Engineer: The target is a bacterial SPOR domain-containing protein: MNSSQISEKLTAEGCSPENFVVNGHGSDVYSLRESGGTWSVFYTERGVDEPPIFSSRSEEEACQFFYDFIMRMEHWHIVGFYKEKAAAEAMESRLASVGIKAIRNDIPAYHTRNDTRYRVFVVGKDIFKFKQAFGEPQVAYA

The starting design is a 65-residue minibinder: QSWRPIVRQQLRRSGLADAYDRFIFRRRGDRVYLRDPEDPEARLVVDLRTEMIVDDPSYSDALFQ

Here is the predicted structure of the unmutated complex.
Amino acid sequence: MNSSQISEKLTAEGCSPENFVVNGHGSDVYSLRESGGTWSVFYTERGVDEPPIFSSRSEEEACQFFYDFIMRMEHWHIVGFYKEKAAAEAMESRLASVGIKAIRNDIPAYHTRNDTRYRVFVVGKDIFKFKQAFGEPQVAYA
Amino acid sequence: QSWRPIVRQQLRRSGLADAYDRFIFRRRGDRVYLRDPEDPEARLVVDLRTEMIVDDPSYSDALFQ
């Protein structure tokens, strides 16, 4: 595969777009980038590029390394962010009705010690099942 | 060094991406304790094994002294 294909291929596998960038600029993300005929894979931390974890003059080799690297990550897609536990439970029930496994992870002290937020996620390709059944996730942070 | 992506990801998924640069981080074992100087009542803890936010009763301001 080549660099013009890899972003679409990763997206089609259910990879989260927040985990990678190809020939672009990001903060706190893994990048695949070409410069001077060399393809490099590296992490950017707070806008500063770290030394590459992989480099090759072969586009195909670098794309394959990056694809395999990103595919090893867990790709959670947030589908709900709620102040009320009952709303998160309702989303879990909706997901169960279409055979999607929900992941819950709550924030016990979001702005104050007793200010809980309830988060619901789906994993990998289940984001496509979600979109087919319910449309784009409607997530409001507050 | 590899723990920062996990913490960044949790902040993005909490609507706190814009606050990432002002957080103070303290790692103890498999947990990272987050302090927001502008929101000191928040008690955010990330467990690096599960890559999730957790409730940790041991969170105290002393972690950041």

What does the site look like?

Analyst: The binder's first helix lies against target Glu18, Asp28, Tyr43, Glu45 and Arg119. A binder loop follows target Ala109 to Arg113, and the fourth strand meets target Trp76, Asn105 and Ile107. Every structure and binding outcome here comes from computation, not experiment.

Engineer: Binder Ser14, in the first helix, hydrogen-bonds to target Arg119 and, through its backbone, Tyr110. Does Ser14→Gly weaken the interaction?

Analyst: No, the predicted interaction tightens. Glycine keeps the backbone bond and loses the one to Arg119, so the contacts don't explain the gain. The mutation enters the working design.

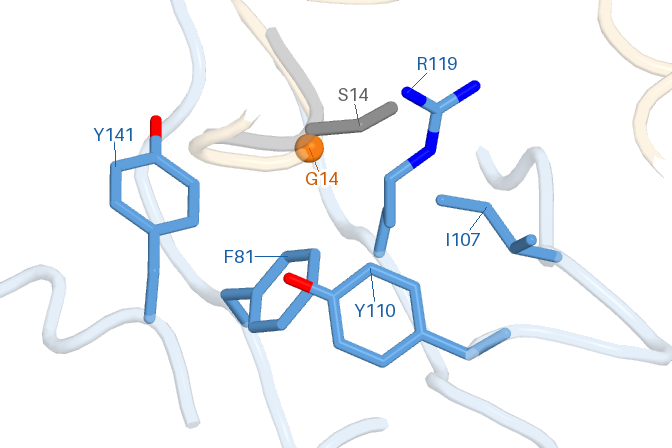
Ser14→Gly, with the old side chain gray, the new residue orange, and target residues including Tyr110 and Arg119 blue. The close-ups each come from a single predicted structure, whose polar contacts are dashed; the discussion ignores those that don't recur across predictions.

Engineer: Neighbouring Arg13 rests on target Trp76 and Phe121, its backbone bonded to Arg119. Tell me whether Arg13→Leu affects binding.

Analyst: It doesn't appear to in the model. Leucine loses that bond but touches both rings and target Ile78, perhaps an even trade. Arg13 stays.

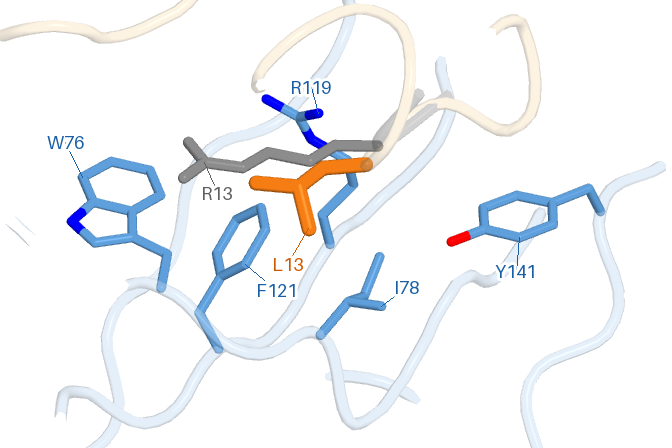
Arg13→Leu beside target Trp76, Ile78, Arg119 and Phe121.

Engineer: Binder Phe23, in a loop, has no lasting target contact. Is Phe23→Leu harmful or helpful?

Analyst: Very harmful, by prediction. The binder can no longer be placed reliably, so Phe23 stays. Its ring may support the binder's own fold.

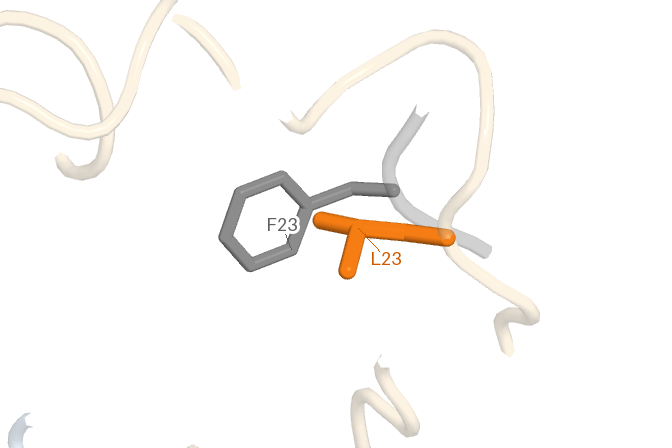
Phe23→Leu, with no target residue near enough to show.

Engineer: Binder loop residue Asp39 hydrogen-bonds to target His111. Does Asp39→Glu weaken the interaction?

Analyst: No, computed binding improves, and the mutation is kept. The longer glutamate only grazes His111, and binder Arg13 comes off target Trp76, leaving the gain unexplained.

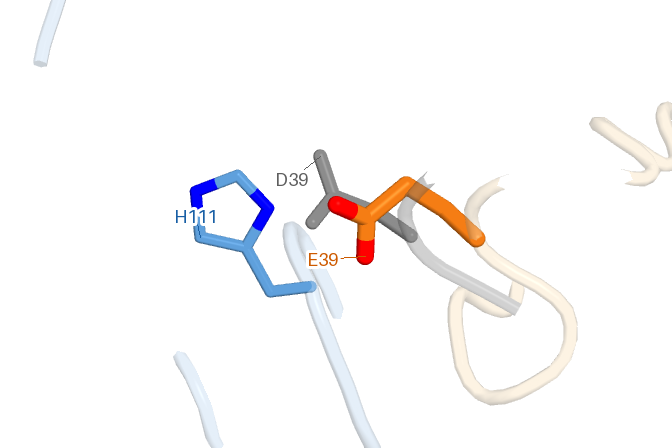
Asp39→Glu beside target His111.

Engineer: Binder Gly14 has just its backbone bond to target Tyr110. Tell me whether going back, Gly14→Ser, affects binding.

Analyst: Not noticeably in the prediction, although the bond to target Arg119 returns. Glycine stays, but its earlier advantage may depend on the surrounding sequence.

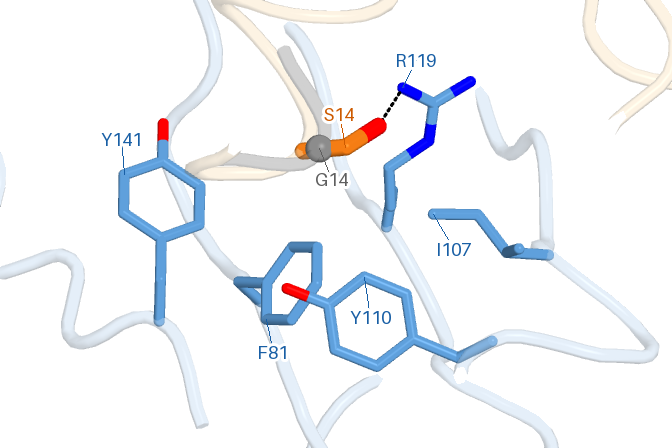
Gly14→Ser near target Ile107, Tyr110 and Arg119.

Engineer: Arg8, in the binder's first helix, forms a salt bridge with target Asp28. Is Arg8→Leu harmful or helpful?

Analyst: Helpful, the model suggests, and it joins the working design. Leucine lies against target Asp28, Tyr43 and Glu45, while that salt bridge and others nearby disappear. Either the new packing helps or the long, charged arginine is a poor fit here.

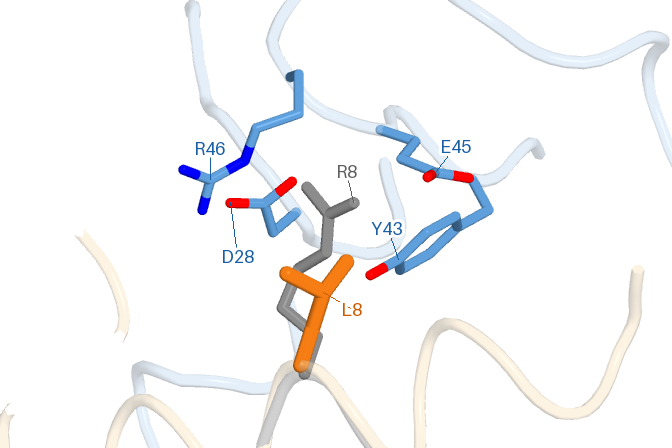
Arg8→Leu among target Asp28, Tyr43, Glu45 and Arg46.

Engineer: This round removes the side chain touching those three target residues. Does Leu8→Gly weaken the interaction?

Analyst: No, the modelled interaction is essentially unaffected, though glycine only brushes target Tyr43. The previous gain therefore probably owes more to removing arginine than to leucine's packing. Leu8 stays.

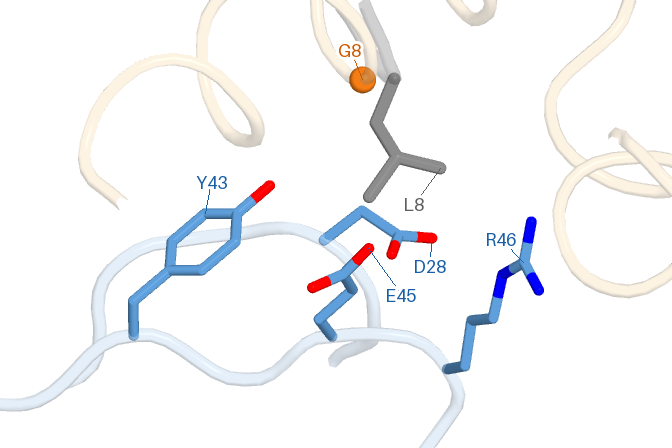
Leu8→Gly among target Asp28, Tyr43, Glu45 and Arg46.

Engineer: Ile53, in the binder's fourth strand, touches target Ile107 and bonds through its backbone to Asn105. Tell me whether Ile53→Leu affects binding.

Analyst: It seems to: predicted binding weakens sharply, so Ile53 stays. Both contacts survive and offer no explanation. Isoleucine's beta-branched shape, which favors strands, may be what matters.

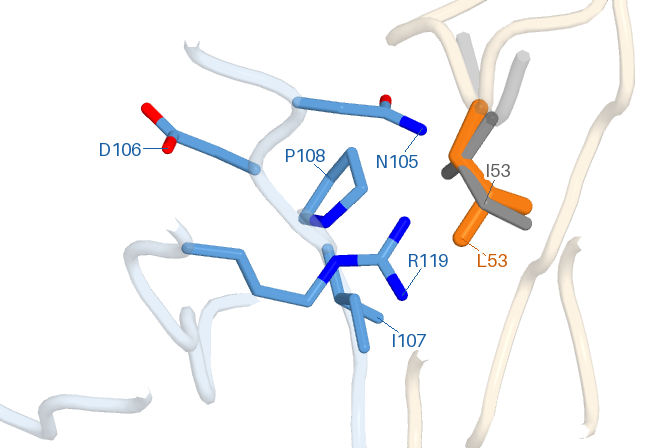
Ile53→Leu beside target Asn105, Ile107 and Pro108.

Engineer: Binder Arg13 now pairs with target Glu18, rests on Phe121 and bonds through its backbone to Arg119. Is Arg13→Gly harmful or helpful?

Analyst: Neither, by prediction. Only the backbone bond remains, while binder Gln9 picks up target Trp76. With leucine also tolerated, the arginine side chain looks dispensable, though the working design retains it.

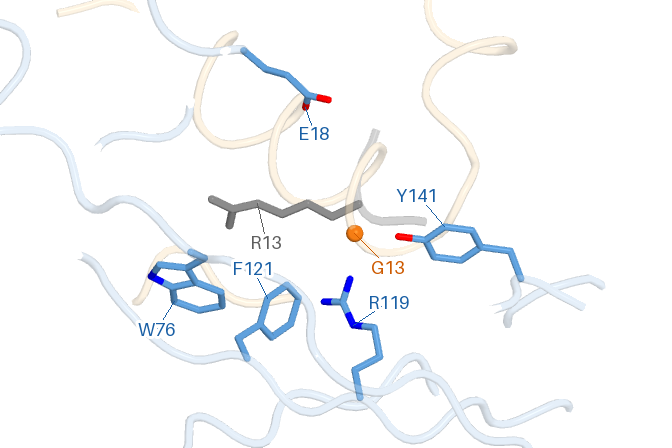
Arg13→Gly near target Glu18, Trp76, Arg119 and Phe121.

Engineer: Leu44, in the binder's third strand, just reaches target Ile107 and Ala109. Does Leu44→Trp weaken the interaction?

Analyst: Yes, it greatly weakens the computed interaction and is dropped. Tryptophan presses against target Ile107 and Tyr110 and bonds to the Pro108 backbone, but binder Arg13 and Gly14 lose their backbone bonds to the target. The bulky ring may displace the first helix.

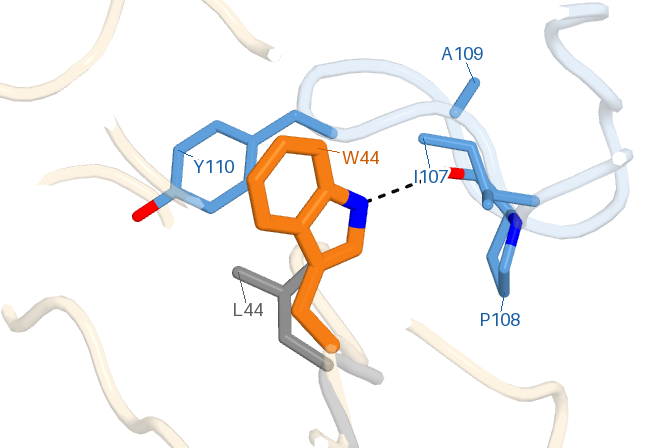
Leu44→Trp beside target Ile107, Pro108, Ala109 and Tyr110.

Engineer: Met52, in the binder's fourth strand, nestles against target Trp76 and Asn105. Tell me whether Met52→Ser affects binding.

Analyst: It seems to: expected binding falls steeply, and no dependable arrangement emerges. Serine is probably too short and polar to cover the tryptophan ring. Met52 stays.

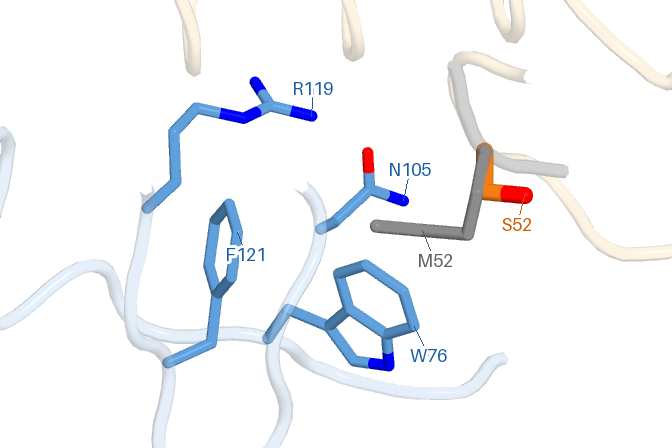
Met52→Ser near target Trp76, Asn105, Arg119 and Phe121.

Engineer: Binder loop residue Ala42 touches target His111, and their backbones hydrogen-bond. Is Ala42→Leu harmful or helpful?

Analyst: Harmful, according to the model, so alanine stays. Leucine keeps those contacts and adds target Tyr110, but binder Arg43 loses its packing against target Ala109. The extra bulk may unsettle the loop.

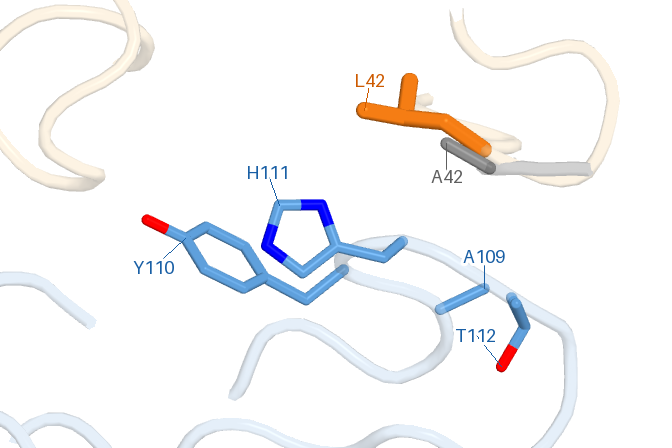
Ala42→Leu beside target Ala109, Tyr110, His111 and Thr112.

Engineer: Back to binder Met52, against target Trp76 and Asn105. Does Met52→Gln weaken the interaction?

Analyst: Yes, severely in the prediction, and the binder's placement is again uncertain. Glutamine has nearly methionine's length, which suggests that nonpolar character is needed as well as reach. Methionine remains.

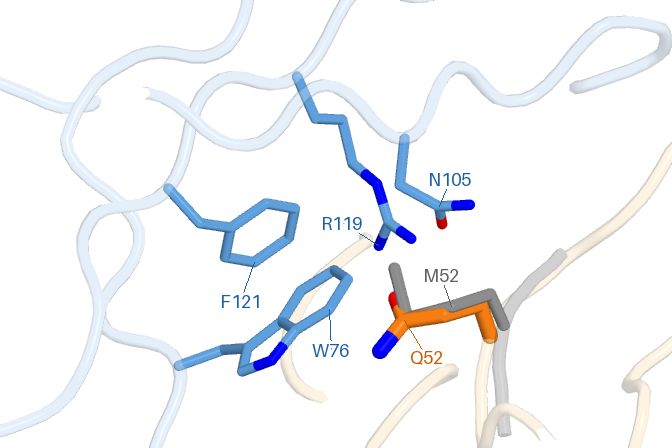
Met52→Gln near target Trp76, Asn105, Arg119 and Phe121.

Engineer: Binder loop residue Arg43 lies against target Ala109, their backbones bonded, close to the similarly charged target Arg113. Tell me whether Arg43→Trp affects binding.

Analyst: It seems to: computed binding is much weaker, so arginine stays. Tryptophan keeps the Ala109 contacts and removes the like-charge pairing, but binder Ala42 loses its backbone bond to target His111. The loop's alignment may matter more than relieving repulsion.

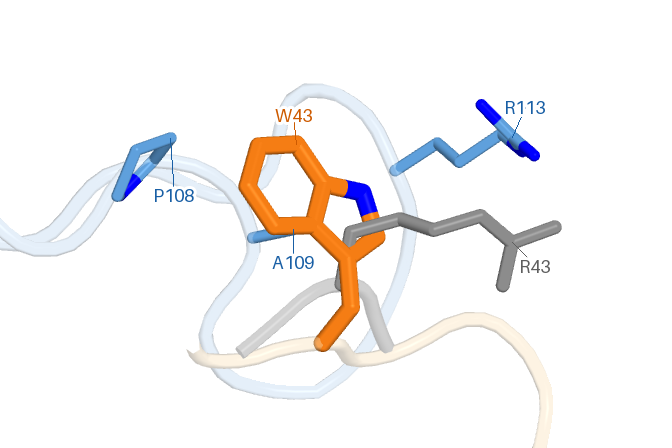
Arg43→Trp beside target Pro108, Ala109 and Arg113.

Engineer: Binder Glu39 only skims target His111. Is Glu39→Thr harmful or helpful?

Analyst: Neither, in the model. Threonine touches His111 just as lightly, so a negative charge seems unnecessary here. Glu39 stays.

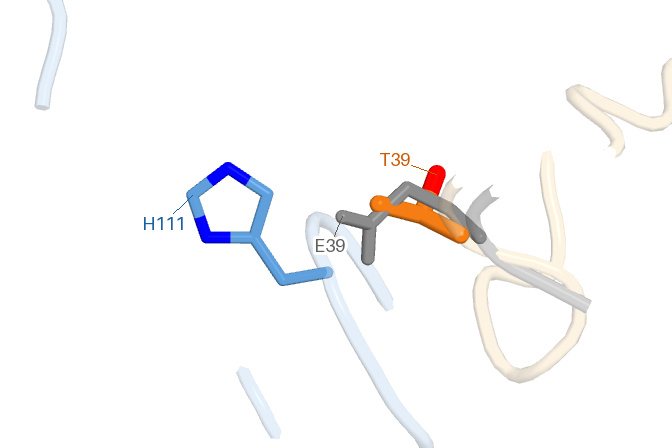
Glu39→Thr beside target His111.

Engineer: Ala19, in the binder's second helix, makes no consistent target contact. Does Ala19→Glu weaken the interaction?

Analyst: No, the predicted interaction tightens, and the mutation is kept. Glutamate has no regular contact either, but binder Arg12 regains a salt bridge with target Glu18. The benefit is presumably indirect.

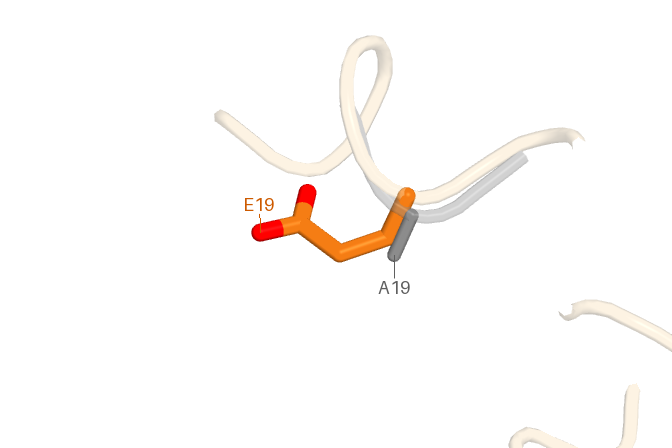
Ala19→Glu, with no target residue near enough to show.

Engineer: Which design comes out best overall?

Analyst: The one carrying Arg8→Leu, Ser14→Gly, Ala19→Glu and Asp39→Glu. It is predicted to bind far better than the start, with a confidently modelled interface: QSWRPIVLQQLRRGGLADEYDRFIFRRRGDRVYLRDPEEPEARLVVDLRTEMIVDDPSYSDALFQ

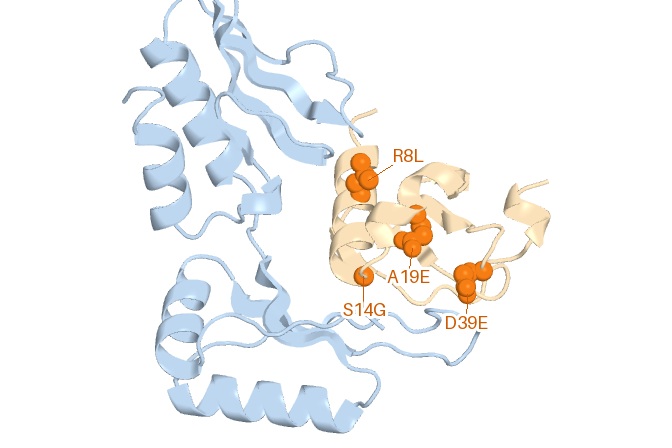
The final complex, with the target pale blue, the binder pale orange, and side chains that differ from the start as orange spheres.

Engineer: So what does this target want from a binder?

Analyst: The predictions favor a strand with nonpolar Met52 against target Trp76 and beta-branched Ile53 against target Ile107. They also favor a loop whose backbone pairs with target Ala109, His111 and Arg113, with small alanine at binder position 42 and arginine rather than tryptophan at 43.

The first helix supplies salt bridges, from binder Arg4 to target Glu45 and from binder Arg12 to target Glu18, though no round mutates either arginine. Binder position 13 is tolerant, 8 does well with leucine or glycine in place of arginine, and glycine at 14 is at least as good as serine. At the margins, the predictions prefer glutamate at binder position 19, and glutamate or threonine at 39.

They argue against polar residues at binder position 52, added bulk at 42 to 44, and even the mild-looking swaps to leucine at 23 and 53.